Biochemist: The target is a DUF6984 domain-containing protein from Pseudomonadota: MSRPLTEAEKGVIRAVAERLPPDRQRQLLVDLERAAARPATSDSARVCFEIAGYERPPYRGQHSFGVEGELLDKDGAKLAFDLFADENDRLLELELIRWGVGDLIDPDWTSLKLYPD

The starting minibinder is: MKVIIDKLSDNTWAVTVEDDGKTYIFIIEKKGGLRKVFYAEDMSEEDARKYGRIALRALKAAQ

This is the structural model for those sequences.
Amino acid sequence: MSRPLTEAEKGVIRAVAERLPPDRQRQLLVDLERAAARPATSDSARVCFEIAGYERPPYRGQHSFGVEGELLDKDGAKLAFDLFADENDRLLELELIRWGVGDLIDPDWTSLKLYPD
Amino acid sequence: MKVIIDKLSDNTWAVTVEDDGKTYIFIIEKKGGLRKVFYAEDMSEEDARKYGRIALRALKAAQ
Repeated sequence: MSRPLTEAEKGVIRAVAERLPPDRQRQLLVDLERAAARPATSDSARVCFEIAGYERPPYRGQHSFGVEGELLDKDGAKLAFDLFADENDRLLELELIRWGVGDLIDPDWTSLKLYPD
Repeated sequence: MKVIIDKLSDNTWAVTVEDDGKTYIFIIEKKGGLRKVFYAEDMSEEDARKYGRIALRALKAAQ
């Protein structure tokens, strides 16, 4: 049950790519062009990606692309995100995390700040 | 730097990050797909962001 990426998802992945070394940037942008999204959970706190033409190996862990971000939820709560790659450095998962109490409501992607800036 | 993970329940962990003689403790609770991070009121936002991220990534790698 995959779907096209939202403009917010595309935007954050491009912003992450801009902060990567050239070879890693190129691979991530190619993955983005071929990506479809699959929500891993009903609350959309985790979104997994499928890449057309890439047969992902069985899971052997994941690692961050190393670009950190923060944004606000609709209620003003602070959220963090991380973007993960699989063992082959291919786009795998976007995760949203909430600092403190409350459920995920409706992230305001226009409030996004990336670190280091 | 040292990271210690203590499972408190099926959906809750205490993750301790030790760096340069200082200790940073995070309670990480999972509800559905969302991870929620709690930390001491007197921890600076800068420290919480830096060490909370380390804690979150360490826990994810251990699972």

None of these binders has been made or assayed, so all structures and outcomes are predictions.

The first candidate combines R35A and F38N in the binder's strand 4 with R49I in its helix. What happens?

Structural biologist: It underperforms the start in silico by a wide margin. Originally, R35 forms a salt bridge with target E95, F38 rests on target G100 and V101, and R49 pairs with target E70. Without those two charges and the aromatic ring, the binder cannot be placed reliably.

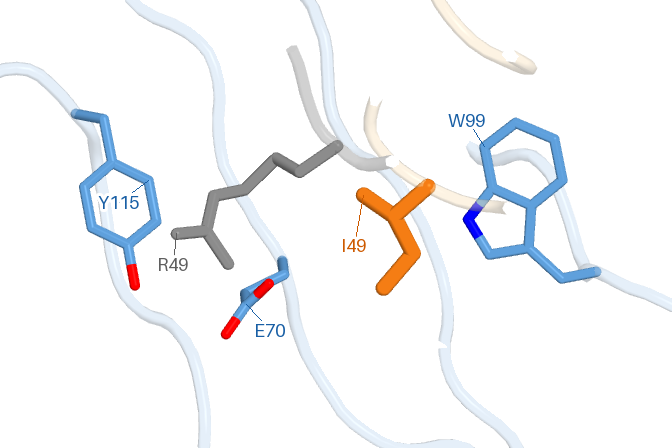
R49I is shown near target E70, W99 and Y115, with the old side chain gray, the new one orange and target residues blue. Each close-up shows one of several predicted models, with close polar atoms joined by dashes; the description keeps to bonds found in a majority of the models.

Biochemist: What about L34E in strand 4 and E45D in the helix?

Structural biologist: The predicted effect is strongly negative. L34 nestles among target A45, I97, R98, D103 and L104, while E45 pairs with target K78. No dependable pose emerges. A carboxylate probably suits that partly hydrophobic site poorly, and the shorter aspartate may struggle to reach the lysine.

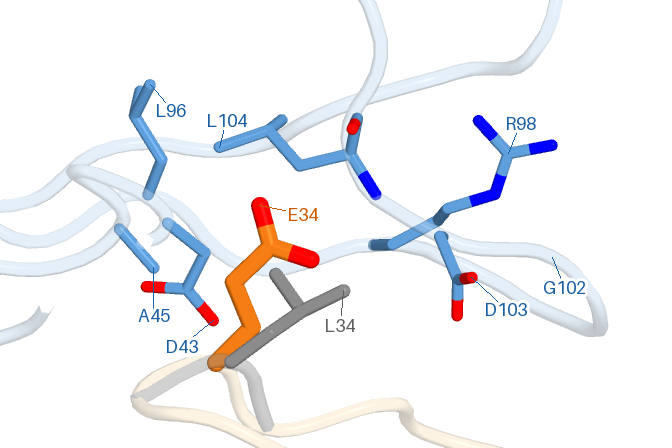
L34E is shown with target A45, R98, D103 and L104.

Biochemist: And A14R in strand 2, K36Q in strand 4 and R53M in the helix?

Structural biologist: This candidate outperforms the start in silico and becomes the running best, carrying all three swaps forward. Position 14 makes no lasting contact either way. Q36 keeps the hydrogen bond to target G102's backbone but gives up a salt bridge with target D103. R53 lay against target E68 and hydrogen-bonded to the backbone of target G69 and F81; M53 fits against target E68, D82 and W99. Its flexible, nonpolar chain may suit that surface, though its contribution isn't isolated.

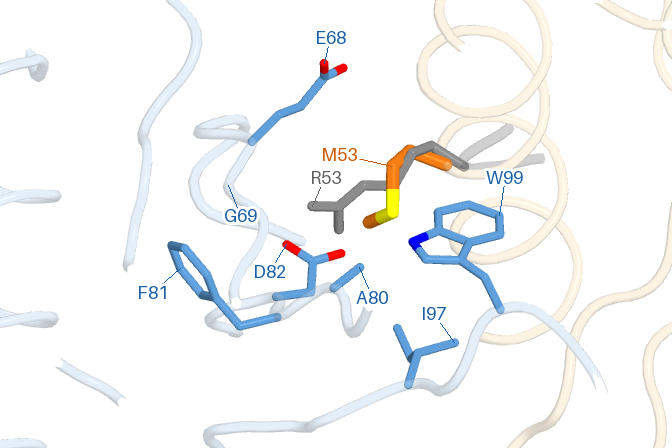
R53M is shown with target E68, G69, F81, D82 and W99.

Biochemist: How do I4T and T12V, in strands 1 and 2, fare with the loop swap S44K?

Structural biologist: The modelled interaction is essentially unchanged, so the running best stays. None of these positions holds a contact with the target before or after, which may explain the indifference to their polarity.

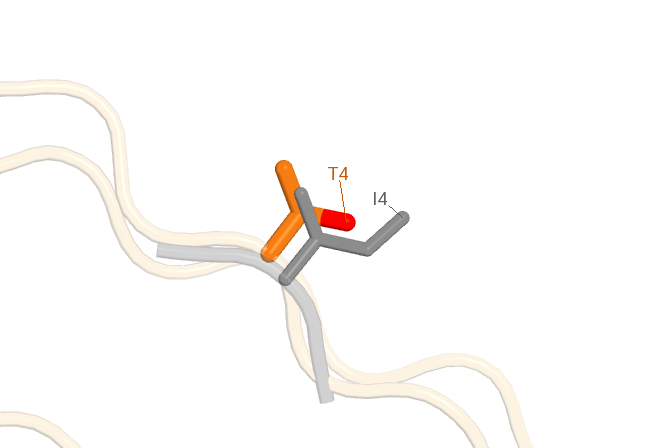
I4T is shown, with no target residue close enough to draw.

Biochemist: What do the helix swaps A48Y and R57N do?

Structural biologist: They make the modelled interaction much weaker, leaving the pose uncertain. A48 only grazes target W99, whereas R57 hydrogen-bonds to target S64 and forms salt bridges with target E68 and D82. Asparagine lacks arginine's reach and charge, and tyrosine may crowd the tryptophan.

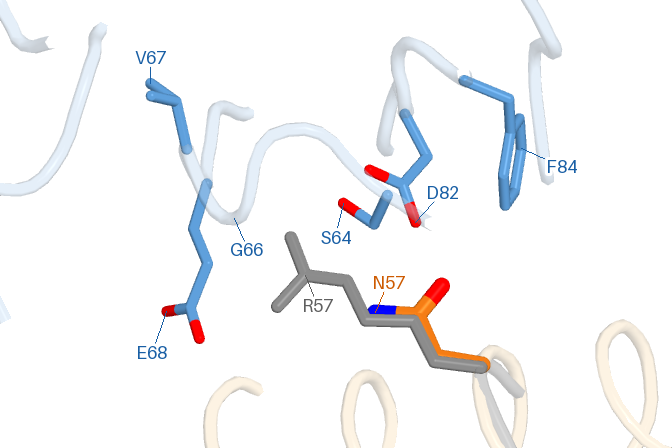
R57N is shown with target S64, E68 and D82.

Biochemist: Suppose strand 3 takes K30M and K31H, and strand 4 takes V37L?

Structural biologist: The predicted effect is large and negative. Position 30 stays out of contact, but H31 loses the lysine's salt bridge to target D103. V37 made backbone hydrogen bonds with target R98 and G100 and leaned on target W99; L37 keeps none of this. The binder shifts, also losing its bonds to target D43 and K78, so the fault need not lie with leucine itself.

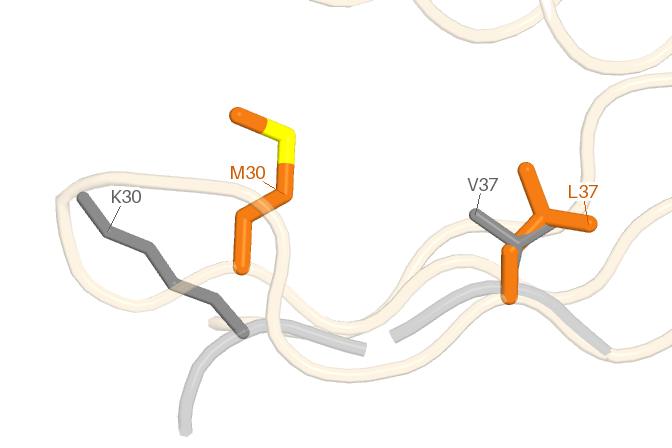
V37L and K30M are shown, with no target residue close enough to draw.

Biochemist: How about L34I and Q36K, both in strand 4?

Structural biologist: The pair underperforms badly in silico. In the running best, L34 fills its site and bonds through its backbone to target D43, while Q36 bonds to target G102. The candidate has no trustworthy placement. Since the start accommodated K36, I suspect isoleucine, which branches closer to the backbone than leucine.

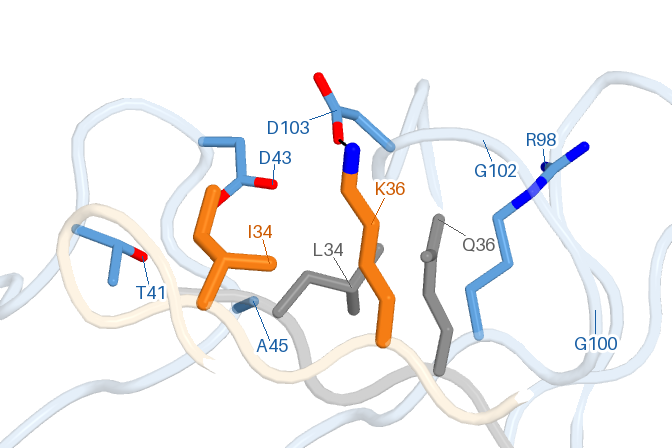
L34I and Q36K are shown with target D43, A45, G102 and D103.

Biochemist: What follows from D20N in a loop, together with K31D and Q36I?

Structural biologist: The modelled interaction gets far weaker, and no clear pose remains. D20 had no regular partner on the target. K31D puts a negative charge where lysine paired with target D103, inviting repulsion, and isoleucine's side chain cannot hydrogen-bond to target G102.

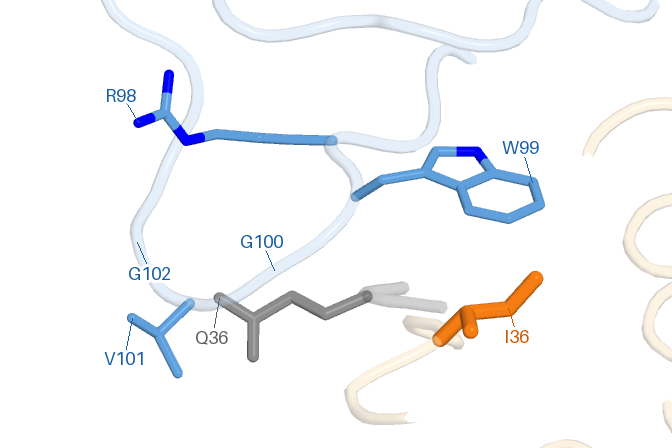
Q36I is shown with target G100, V101 and G102.

Biochemist: And V37T and F38Y in strand 4, with R49K in the helix?

Structural biologist: In silico, this candidate greatly underperforms the running best. There, V37 touches target W99, F38 covers target G100 and V101, and R49 lies along target E70 and Y115. Adding hydroxyls to nonpolar contacts or shortening the basic side chain could disturb that packing, but no reliable structure emerges to show how.

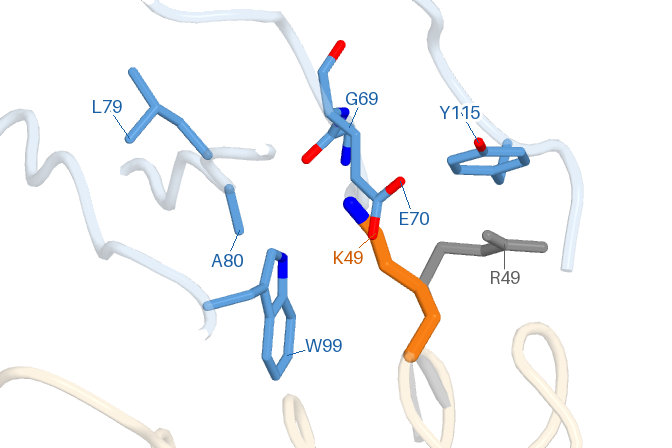
R49K is shown with target E70, W99 and Y115.

Biochemist: What does Q36V do alongside E45Q?

Structural biologist: The predicted effect is sharply negative, with the binder's placement unresolved. Valine has no amide to offer the backbone of target G102, and glutamine removes the charge that paired with target K78. Either loss could matter.

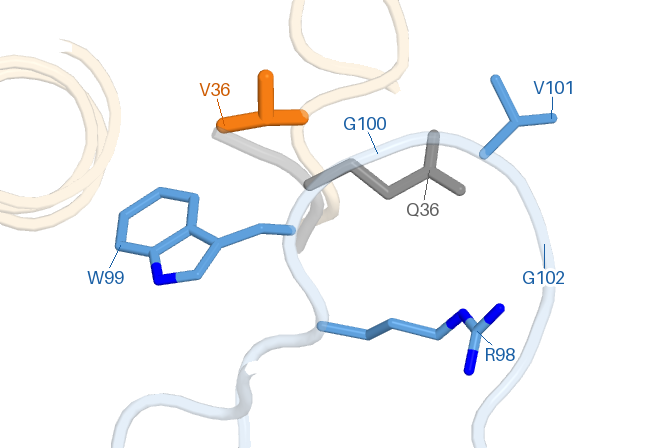
Q36V is shown with target G100, V101 and G102.

Biochemist: Take three neighbors: G33K in the loop, then L34H and R35K in strand 4.

Structural biologist: Together they underperform severely in silico and give no convincing pose. G33 and L34 both made backbone hydrogen bonds to target D43, and R35 paired with target E95. Glycine may permit a turn that lysine resists, histidine is more polar than leucine, and K35 keeps arginine's charge without its geometry.

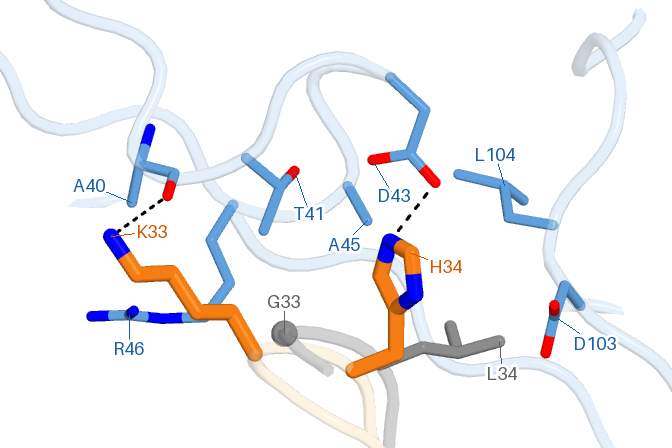
L34H and G33K are shown with target D43, A45, D103 and L104.

Biochemist: Where does K31E with R35F lead?

Structural biologist: To a much weaker modelled interaction, without a settled pose. K31 and R35 formed salt bridges with target D103 and E95, respectively. Reversing one charge and removing the other plausibly leaves both acids without their partners.

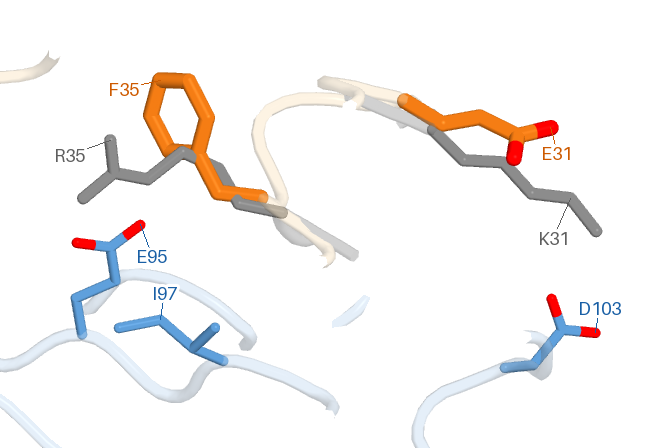
R35F and K31E are shown with target E95, I97 and D103.

Biochemist: What about V37R with R49M?

Structural biologist: The predicted effect is heavily negative. V37 sat against target W99, and R49 against target E70 and Y115. The new contacts can't be established, but a long, charged arginine may fit poorly beside the tryptophan, and methionine offers no charge to the acidic surface facing the helix.

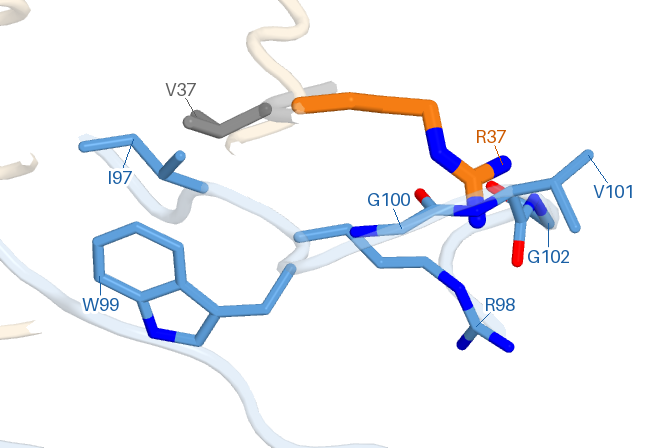
V37R is shown with target R98, W99 and G100.

Biochemist: How does V37L fare with Y39K, also in strand 4?

Structural biologist: The modelled interaction gets stronger, and both swaps enter the running best. L37 preserves the backbone hydrogen bonds to target R98 and G100, and both new side chains touch target W99, as the old ones did. Binder F26 and A48 now join them there, and R35 settles against target I97, although M53 leaves target W99 and R57 loses its salt bridge to target E68. Repacking around the tryptophan may explain the gain. Leucine can evidently fit here, which points to the strand 3 swaps in the earlier V37L candidate, unless it needs K39 beside it.

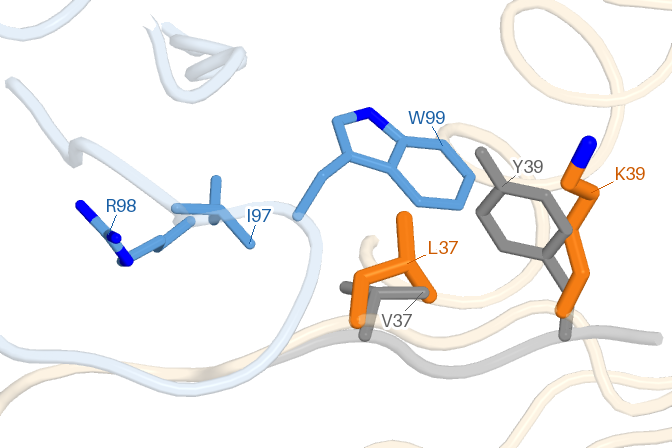
V37L and Y39K are shown with target I97, R98 and W99.

Biochemist: On that background, what do K31H and Q36R do?

Structural biologist: The candidate underperforms by a long way in silico. K31 paired with target D103 and Q36 bonded to target G102, but neither replacement holds any contact. Histidine is shorter than lysine and mostly neutral, so it is probably a poor partner for the aspartate, though R36 may share the blame.

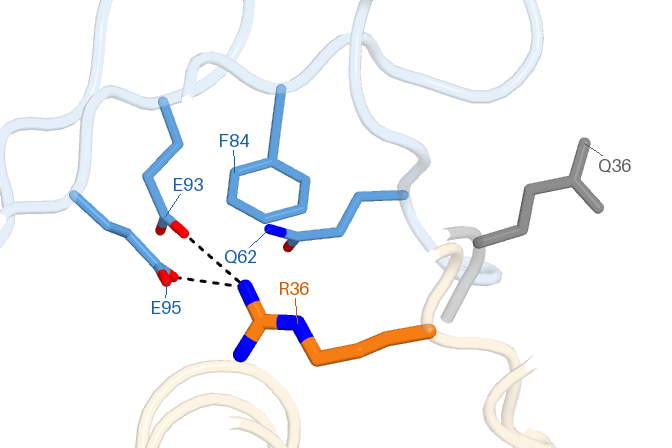
Q36R is shown on superimposed binders, with target Q62, F84, E93 and E95.

Biochemist: And D6R in strand 1 with A40P in a loop?

Structural biologist: The predicted effect is about neutral, and neither swap is kept. Both positions lack persistent target contacts before and after. Binder K60 picks up a contact with target Q62, to no evident benefit.

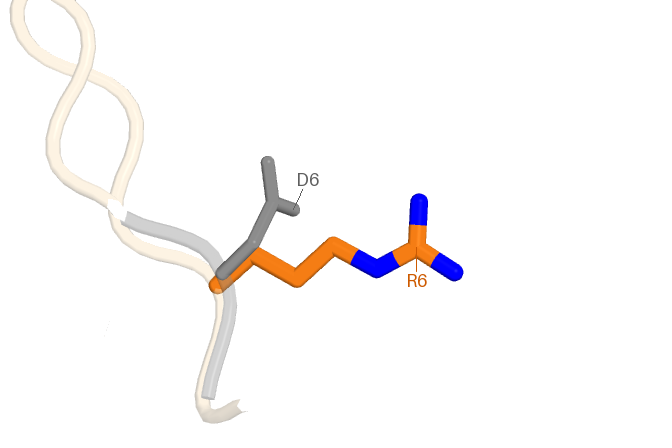
D6R is shown, with no target residue close enough to draw.

Biochemist: What happens with L34V in strand 4 and A48R in the helix?

Structural biologist: The modelled interaction gets weaker. The smaller V34 still touches target A45 and I97 but loses target D43, R98, D103 and L104. R48 stays against target W99 and gains a salt bridge to target E70, yet sits near the like charge of target K78. Elsewhere, Q36 gains contact with target V101, while K31 parts from target D103 and K39 from target W99. The losses apparently outweigh the additions.

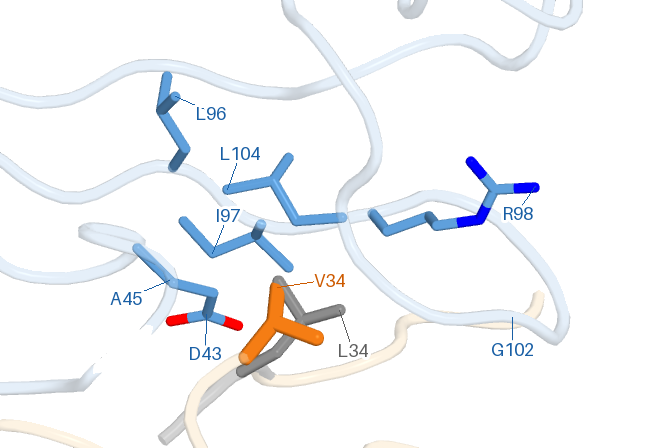
L34V is shown with target D43, A45, I97, R98 and L104.

Biochemist: Which design comes out best overall?

Structural biologist: The one carrying A14R, K36Q, V37L, Y39K and R53M. It far outperforms the start in silico, and its interface is predicted with confidence.

Its sequence is: MKVIIDKLSDNTWRVTVEDDGKTYIFIIEKKGGLRQLFKAEDMSEEDARKYGMIALRALKAAQ

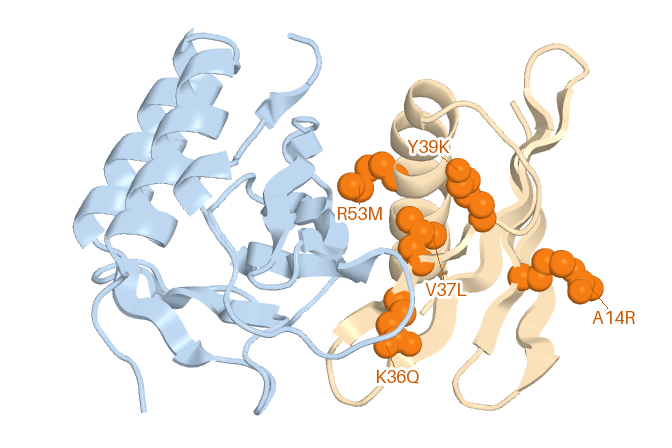
The whole final complex is shown with the target pale blue, the binder pale orange and side chains that differ from the start as orange spheres.

Biochemist: So what does this target want from a binder?

Structural biologist: The predictions favor a strand that pairs its backbone with target R98 and G100 through binder positions 35 and 37. Around it, they favor leucine at 34 reaching target A45, I97 and L104, phenylalanine at 38 over target G100 and V101, and close packing on target W99 from binder F26, L37, K39 and A48. On the helix, nonpolar M53 lies against target E68 and D82, and L56 against target I97.

The favored charges largely complement the target's: binder K31 meets target D103, R35 meets target E95, R49 meets target E68, R57 meets target D82, K60 meets target E93 and E95, and acidic E45 meets target K78. Glycine at 33 bonds to target D43, and a hydrogen-bond donor such as glutamine at 36 serves target G102.

Candidates that replace L34, remove the positive charge at 31, put branched nonpolar residues at 36, make 37 polar or enlarge 48 all fare worse in the predictions, while those changing only positions outside the interface make little difference. Because the swaps always come in groups, each of these preferences remains an inference.